# Nanobody variants modelled against phthalate 4,5-dioxygenase oxygenase reductase subunit

The target was the phthalate 4,5-dioxygenase oxygenase reductase subunit, possibly a single domain of it.

Target sequence: MKKIEINSTITINDSSNNSLLETLEDQGIIAESQCRNGDCGSCRCTLVSGEVSYSTFPLAFLAPNEILPCVCKAETSLVIKDLNYQLLNDRKTKNDSK

Starting nanobody and first template, numbered sequentially along the chain: QVQLVETGGGLVQTGGSLRLSCKASGRGLDLYAFGWFRQAPGKERDFVAKINHDGDSTTYADSVKGRFTISRDNASNMVYLLMNNLKPEDTAVYYCAAFDMRVRPSPDHPPRAYWGQGTQVTVSS

Folding the sequences together gives this model.
Amino acid sequence: MKKIEINSTITINDSSNNSLLETLEDQGIIAESQCRNGDCGSCRCTLVSGEVSYSTFPLAFLAPNEILPCVCKAETSLVIKDLNYQLLNDRKTKNDSK
Amino acid sequence: QVQLVETGGGLVQTGGSLRLSCKASGRGLDLYAFGWFRQAPGKERDFVAKINHDGDSTTYADSVKGRFTISRDNASNMVYLLMNNLKPEDTAVYYCAAFDMRVRPSPDHPPRAYWGQGTQVTVSS
Repeated sequence: MKKIEINSTITINDSSNNSLLETLEDQGIIAESQCRNGDCGSCRCTLVSGEVSYSTFPLAFLAPNEILPCVCKAETSLVIKDLNYQLLNDRKTKNDSK
Repeated sequence: QVQLVETGGGLVQTGGSLRLSCKASGRGLDLYAFGWFRQAPGKERDFVAKINHDGDSTTYADSVKGRFTISRDNASNMVYLLMNNLKPEDTAVYYCAAFDMRVRPSPDHPPRAYWGQGTQVTVSS
């Protein structure tokens, strides 16, 4: 079972063969995404440790240590940072002015 | 190391067709995914089409679906983009790109994509 540490605040278990983005979403961590095909870079984050693999040509990588969760999978336990996300319940709380 | 050279660009009338070619040189190219991208003056580089290493999985930008076809020939290490029904908005420099699908990126081994020099496509009204 692989462990994913996010932004030094949350650790989740990854026991799936899904994309990193889908794994996060399944755990209630709603990361920013638009294209989900590696095209736009909205899901990008920084890989601090661990290995990933890509399911397709990642179109929008900018820095050497950035990854695109929407088109990659965790191959080991990971430490990632700079992920833009909301927790499912926190999204409703932060939008109290809605 | 992978080197990519695009050819086949040129001037064409609206409604016309062109076929772009990308010659890839290197080792293990059958395990690479390839893509075509384009950049119009004053715009960011846009995705056009990509083809996975197995040759069966292709993806197209919405703006080119039904008009463009990506293909590859592993025997000759060629990647093609057949462009039909060309429009003025297709005018751009077109780039071939390659990505080694075997890599497992990590902080110590960042991913690497390879890019060609580009070929100009101009579609006149």

All structures and outcomes below were computed, so every verdict on binding is a prediction rather than a measurement.

## 1. Pro105 to Ala

Binder Pro105, in CDR3, lay against target Val52 and Tyr54 and formed a backbone hydrogen bond with Val52. Introducing alanine improved predicted binding, and the variant became the template.

The pose shifted. Ala105 met target Leu47 and Ser49 and bonded to the Gly50 backbone, while binder Val103 and Met101 paired with the backbone of target Val52 and Tyr54, respectively. Binder Arg104 lost its salt bridge to target Glu75, and binder Lys50 its bond to target Asn37. Removing the proline ring frees a backbone NH, which probably helped the loop align with the target strand.

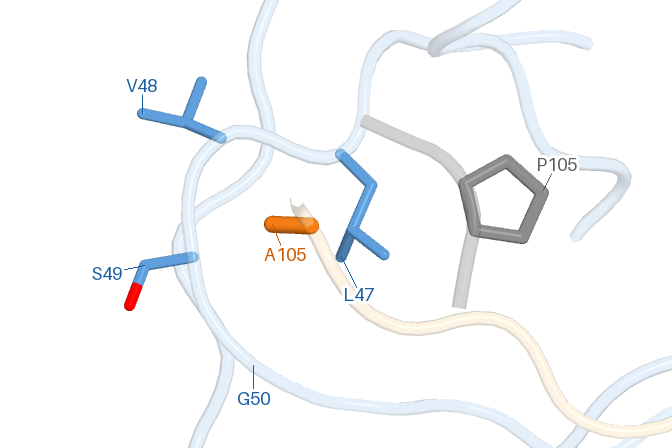
Pro105 to Ala near target Leu47, Val48, Ser49 and Gly50, with the old binder laid onto the new pose (old side chain gray, new orange, target blue). Dashes in these pictures mark polar contacts in a single prediction; the text follows the consensus of the predictions, so the two can differ.

## 2. Phe34 to Val and Ala105 to Leu

Binder Phe34, in CDR1, only grazed target Phe57, while Ala105 contacted target Leu47, Ser49 and Gly50. Checked in silico, the pair looked like a large downgrade, and the template was kept.

No reliable pose emerged. Leucine may have crowded the target strand, or the smaller valine may have left a cavity in the nanobody core.

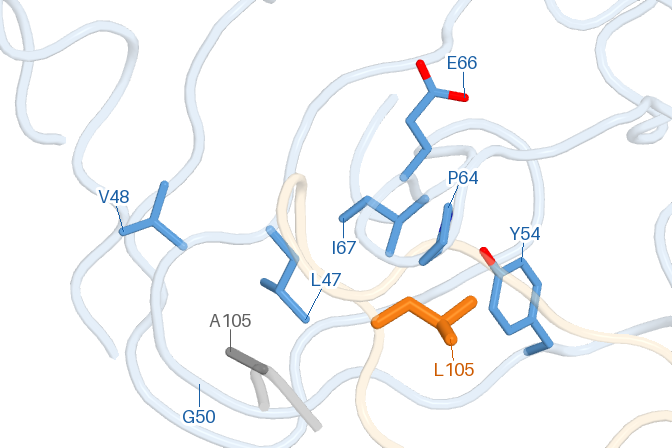
Ala105 to Leu, laid onto the template's pose, near target Leu47, Val48, Gly50 and Tyr54.

## 3. Phe99 to Tyr

Binder Phe99, in CDR3, rested against target Tyr54, Phe57 and Pro58. With tyrosine, the modelled hold on the target was neither appreciably tighter nor looser, and the template stood.

Tyr99 kept the same partners. The ring apparently did the work, and the added hydroxyl found no hydrogen bond to the target.

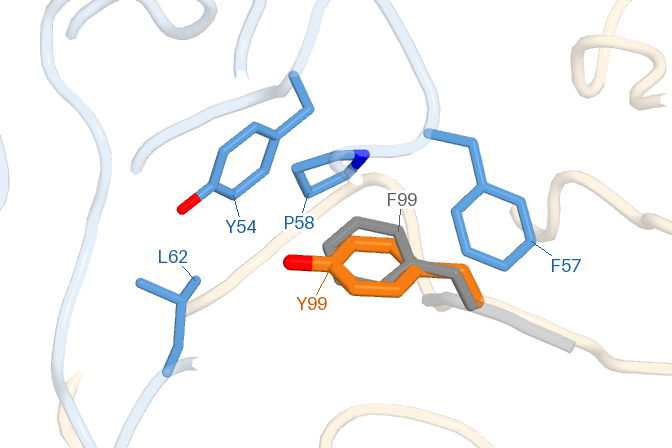
Phe99 to Tyr among target Tyr54, Phe57, Pro58 and Leu62.

## 4. Arg102 to Phe

Binder Arg102, in CDR3, formed salt bridges with target Glu51 and Glu75 and touched Ser53. The phenylalanine variant was predicted to engage the target far less strongly than the template did, and it was dropped.

The complex could not be modelled with confidence. Phenylalanine cannot pair with glutamate, so this template may have depended on those salt bridges.

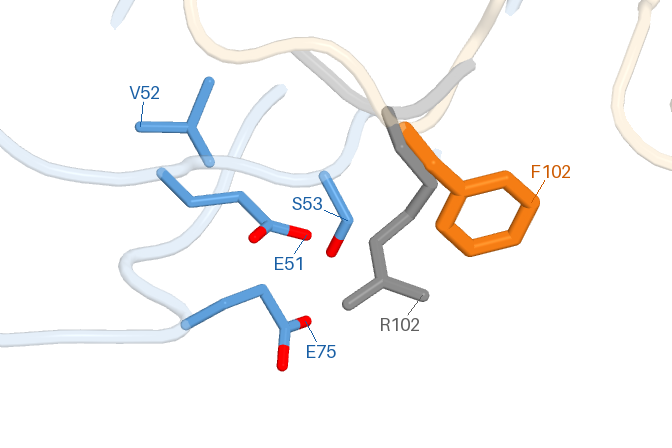
Arg102 to Phe, laid onto the template's pose, near target Glu51, Val52, Ser53 and Glu75.

## 5. Ala105 to Gly and Arg112 to His

Binder Ala105 touched target Leu47 and Ser49 and bonded to Gly50, while Arg112, also in CDR3, brushed target Ala63. The binder with both replacements roughly matched the template in predicted binding and was not adopted.

Gly105 kept the backbone bond but lost the packing. His112 met target Leu62 and hydrogen-bonded to the backbone of Ala63 and Glu66. Either the effects offset each other or neither mattered much.

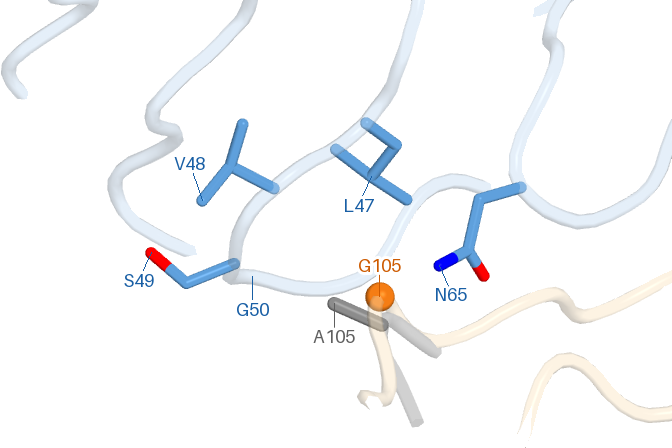
Ala105 to Gly near target Leu47, Val48, Ser49 and Gly50.

## 6. Met101 to Leu and His109 to Tyr

In CDR3, binder Met101 paired with the backbone of target Tyr54 and lay against Tyr54 and Thr56, while His109 touched target Pro64 and Asn65. Predicted affinity improved with the two replacements, and this variant became the template.

Leu101 preserved the methionine's contacts, and Tyr109 leaned on Pro64. The contacts did not explain the gain. A less flexible leucine or a broader ring against the proline might have helped, but neither replacement was tested alone.

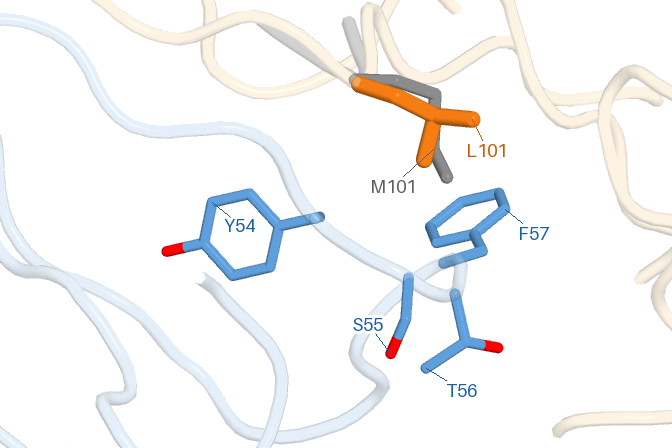
Met101 to Leu beside target Tyr54, Ser55, Thr56 and Phe57.

## 7. Leu101 to Tyr

Binder Leu101 sat against target Tyr54 and Thr56, bonded to the Tyr54 backbone. Introducing tyrosine brought a steep decline in predicted binding, so leucine stayed.

The variant had no dependable pose. Since methionine and leucine both fitted, the rigid ring was probably too bulky for a position held so close to the target backbone.

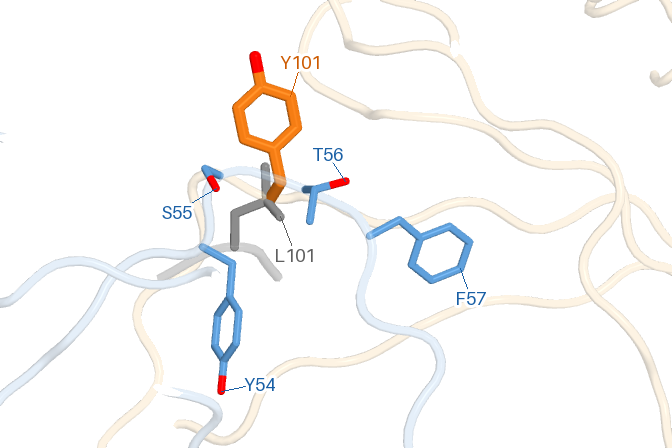
Leu101 to Tyr near target Tyr54, Ser55, Thr56 and Phe57.

## 8. Arg112 to Gln and Ala113 to Ile

In this template, binder Arg112 hydrogen-bonded to the backbone of target Glu66, and its CDR3 neighbour Ala113 had no persistent target contact. In silico, the pair looked like an upgrade, and it was carried forward as the template.

Gln112 only skimmed target Tyr54, Leu62 and Glu66, whereas Ile113 reached Phe57. Added hydrophobic contact with that ring was a plausible cause, although the glutamine may also have contributed.

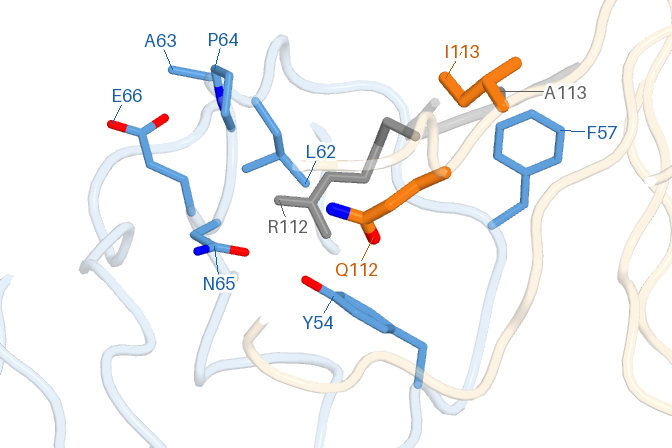
Arg112 to Gln and Ala113 to Ile near target Tyr54, Phe57, Leu62 and Glu66.

## 9. Ala33 to Met and Ala105 to Arg

Binder Ala33, in CDR1, touched target Phe57, and Ala105 nestled against target Leu47, Ser49 and Gly50. With both replaced, the modelled hold was much looser, and the template was retained.

No trustworthy pose was found. Each replacement put a long side chain where a methyl group already reached the target, so either could have caused crowding.

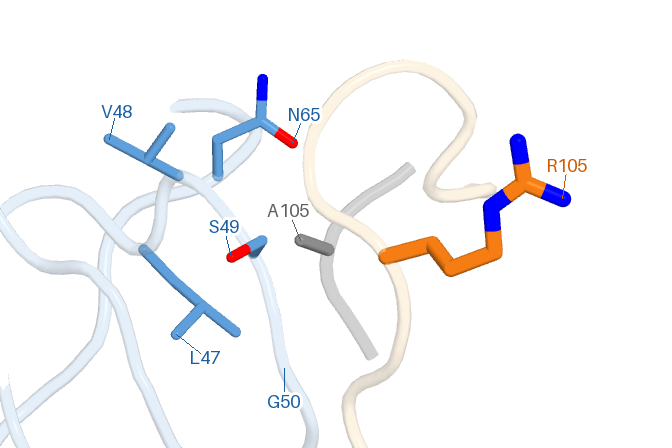
Ala105 to Arg near target Leu47, Val48, Ser49 and Gly50.

## 10. Arg104 to Ile and Ala105 to Ile

Binder Arg104, in CDR3, lay along target Glu51, and Ala105 contacted target Leu47, Ser49 and Gly50. The double isoleucine variant was predicted to engage the target far less strongly than the template, and it was set aside.

The pose shifted, with Ile104 touching target Glu51 and Glu75 and Ile105 taking the original proline's place at Val52 and Tyr54. Binder Leu101 lost target Tyr54, including the backbone bond. Binder Lys50 exchanged packing against target Phe57 for contacts with Asn37, Asp39 and Leu59. The branched side chains probably pushed CDR3 out of its favoured register, a loss that a new Lys50 salt bridge to Asp39 did not repay.

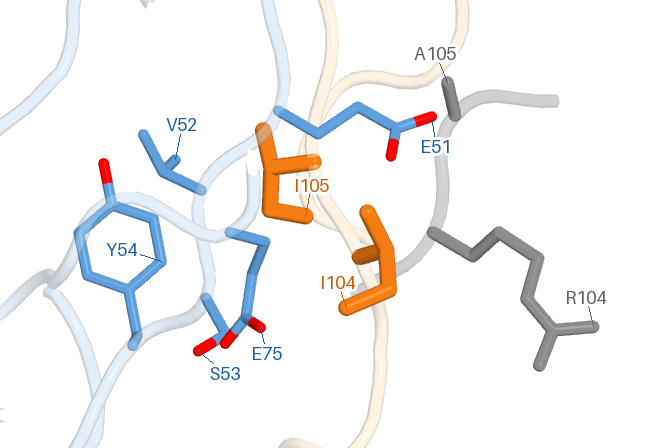
Arg104 to Ile and Ala105 to Ile near target Glu51, Val52, Tyr54 and Glu75, with the old binder laid onto the new pose.

## 11. Asn52 to Leu and Val103 to Ala

Binder Asn52, in CDR2, hydrogen-bonded to the backbone of target Ser55. Binder Val103, in CDR3, paired with the backbone of target Val52 and touched Tyr54. The binder with both replacements fell far short of the template in predicted binding and was discarded.

Leu52 touched target Thr56 but could not bond to Ser55, while Ala103 kept the valine's partners. Elsewhere, binder Phe37 lost target Phe57, and binder Pro110 gained target Pro64. The missing hydrogen bond and thinner cover over Tyr54 could both have contributed.

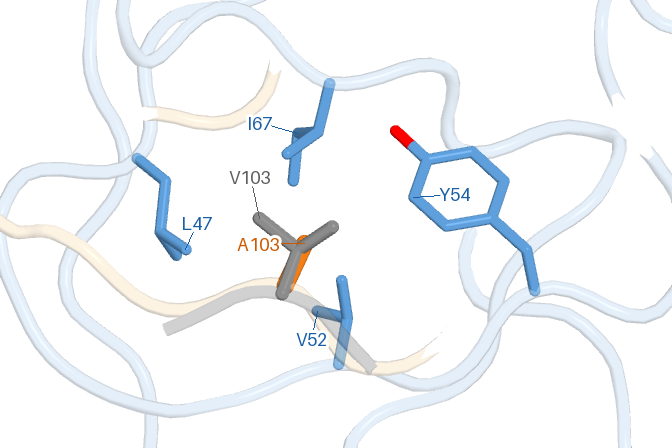
Val103 to Ala near target Leu47, Val52, Tyr54 and Ile67.

## 12. Leu101 to Arg and Tyr109 to Leu

Binder Leu101 contacted target Tyr54 and Thr56, and Tyr109 now touched both target Pro64 and Asn65. Predicted affinity was greatly diminished in this variant, and the template was unchanged.

Arg101 kept the backbone pairing and bonded further to the Tyr54 backbone, but lost Thr56. Leu109 kept the tyrosine's partners. Binder Asn52 and Arg102 lost target Ser55 and Ser53, respectively. The long, charged arginine may have disturbed its neighbours, though losing the ring at 109 could also have mattered.

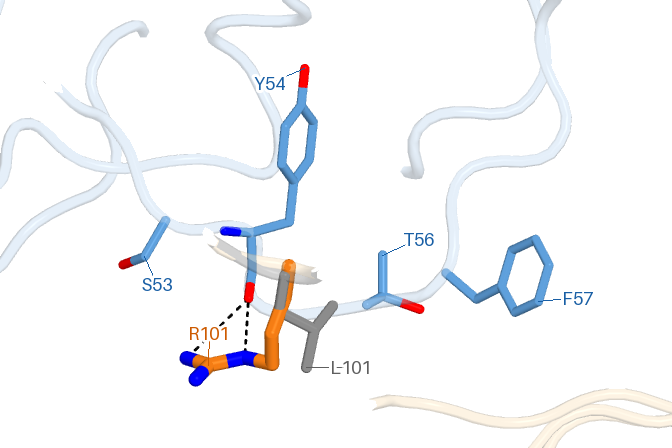
Leu101 to Arg near target Ser53, Tyr54, Thr56 and Phe57.

## 13. Asn52 to Thr and Phe99 to Val

Binder Asn52 bonded to the backbone of target Ser55, and Phe99 spanned target Tyr54, Phe57 and Pro58. Introducing threonine and valine caused a large decline in predicted binding, and neither was kept.

Thr52 had no lasting target contact, and Val99 retained Phe57 and Pro58 but lost Tyr54. Both side chains were probably too short, although their separate costs were unknown.

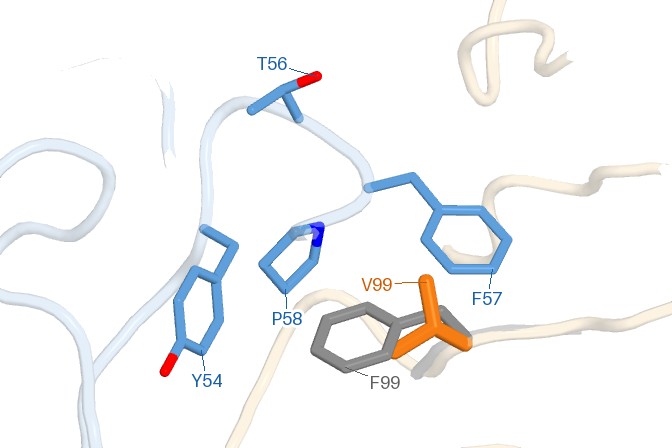
Phe99 to Val near target Tyr54, Thr56, Phe57 and Pro58.

## 14. Arg102 to Phe

This replacement was repeated on the current template, where binder Arg102 touched target Ser53 without forming salt bridges. In silico it looked essentially neutral, and arginine was retained.

Phe102 rested against target Ser53 and Glu75. The contrast with variant 4 suggested that the charge mattered only while it was paired with the glutamates, and that the intervening replacements had made it dispensable.

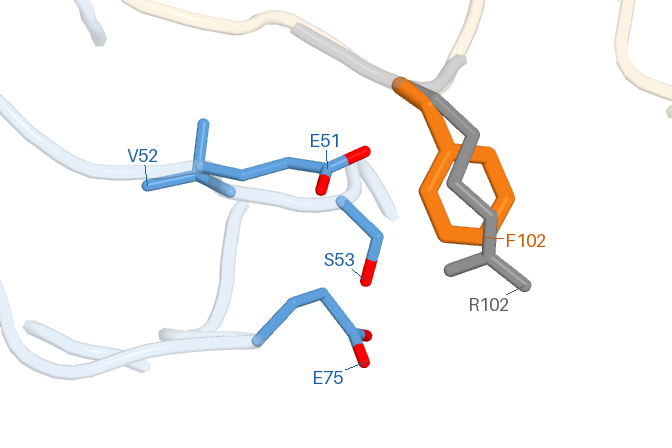
Arg102 to Phe beside target Glu51, Val52, Ser53 and Glu75.

## 15. Asn52 to Gly and Ala105 to Pro

Binder Asn52 and Ala105 hydrogen-bonded to the backbone of target Ser55 and Gly50, respectively, and Ala105 also touched Leu47 and Ser49. With both replaced, the modelled hold was looser, so the template stood.

Gly52 made no stable contact. Pro105 lay against target Leu47, Val48 and Ser49 but lost the Gly50 bond, as expected of a residue without a backbone NH. The loss of either hydrogen bond could have explained the decline.

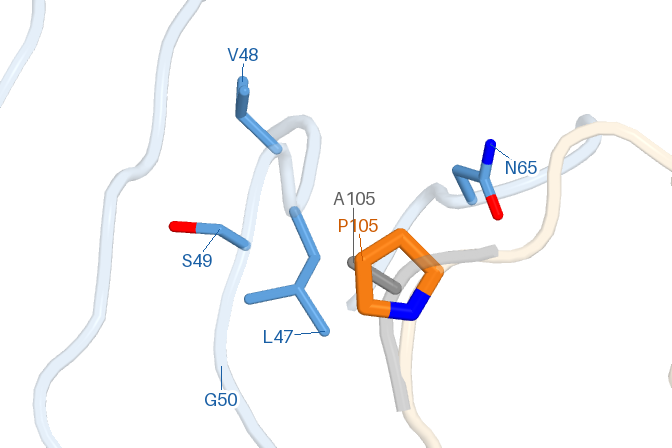
Ala105 to Pro near target Leu47, Val48, Ser49 and Gly50.

## 16. Ser57 to Asp and Arg104 to Tyr

Binder Ser57, in CDR2, had no regular target contact, and Arg104 lay along target Glu51. The variant was predicted to engage the target less strongly than the template and was not carried forward.

Asp57 likewise stayed clear of the target, and Tyr104 still touched Glu51, so the contacts offered no explanation. Both replacements made the binder more negative, which may have been unfavourable near the target's acidic residues.

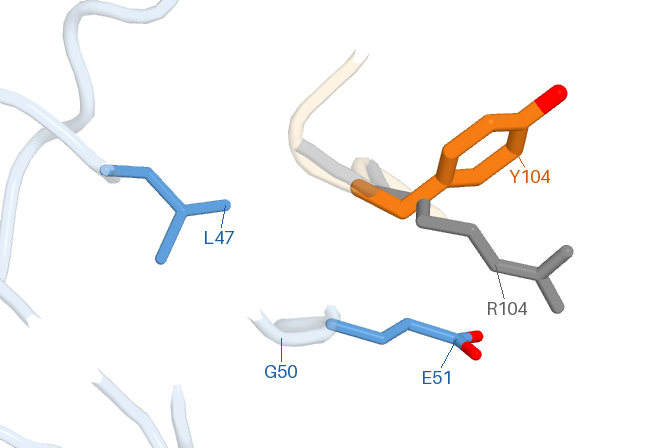
Arg104 to Tyr near target Leu47, Gly50 and Glu51.

## 17. Ile113 to Asp

Binder Ile113 rested against target Phe57. The binder with aspartate underperformed the template in predicted binding, and isoleucine was kept.

Asp113 lost that contact, probably because a short, charged side chain is a poor partner for a phenyl ring. This single replacement supported a hydrophobic role for position 113.

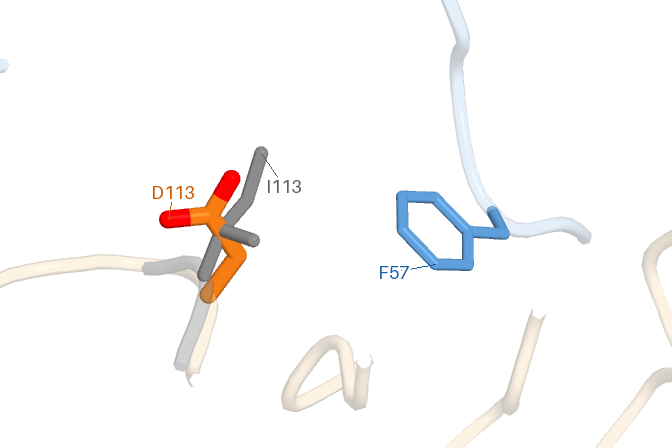
Ile113 to Asp beside target Phe57.

## Best design and the target's preferences

Variant 8 was the best overall, with a confidently modelled interface and far better predicted binding than the starting nanobody. It carried Pro105 to Ala, Met101 to Leu, His109 to Tyr, Arg112 to Gln and Ala113 to Ile.

Final sequence: QVQLVETGGGLVQTGGSLRLSCKASGRGLDLYAFGWFRQAPGKERDFVAKINHDGDSTTYADSVKGRFTISRDNASNMVYLLMNNLKPEDTAVYYCAAFDLRVRASPDYPPQIYWGQGTQVTVSS

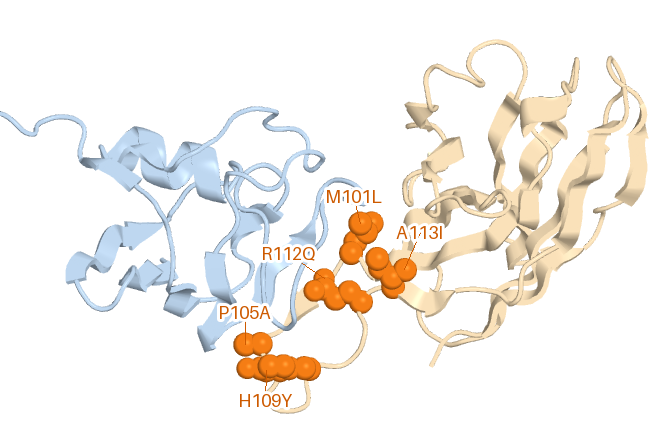
The final complex, with the target pale blue, the binder pale orange and side chains that differ from the start as orange spheres.

The predictions favoured a largely nonpolar enclosure for target Phe57, built from binder Ala33, Phe37, Lys50, Ala97, Phe99 and Ile113, with binder Phe37 and Phe47 covering target Leu59. Position 99 accepted either phenylalanine or tyrosine, whose rings also reached target Tyr54. Position 113 did better with a hydrophobic side chain than with an acidic one.

They also favoured a CDR3 whose backbone at 101, 103 and 105 paired with target Tyr54, Val52 and Gly50. Position 101 suited a medium-sized aliphatic residue such as leucine, and valine at 103 covered target Tyr54. Position 105 suited a small residue with a free NH, alanine or possibly glycine. At the edges, binder Asn52 bonded to target Ser55, and binder Tyr109 covered target Pro64 and Asn65. The need for arginine at 102 depended on the template.

The models argued against tyrosine at 101, aspartate at 113 and proline at 105. Bulky residues at 105, arginine at 101, valine at 99 and every replacement of Asn52 also accompanied weaker predicted binding, although each was tested only alongside another change.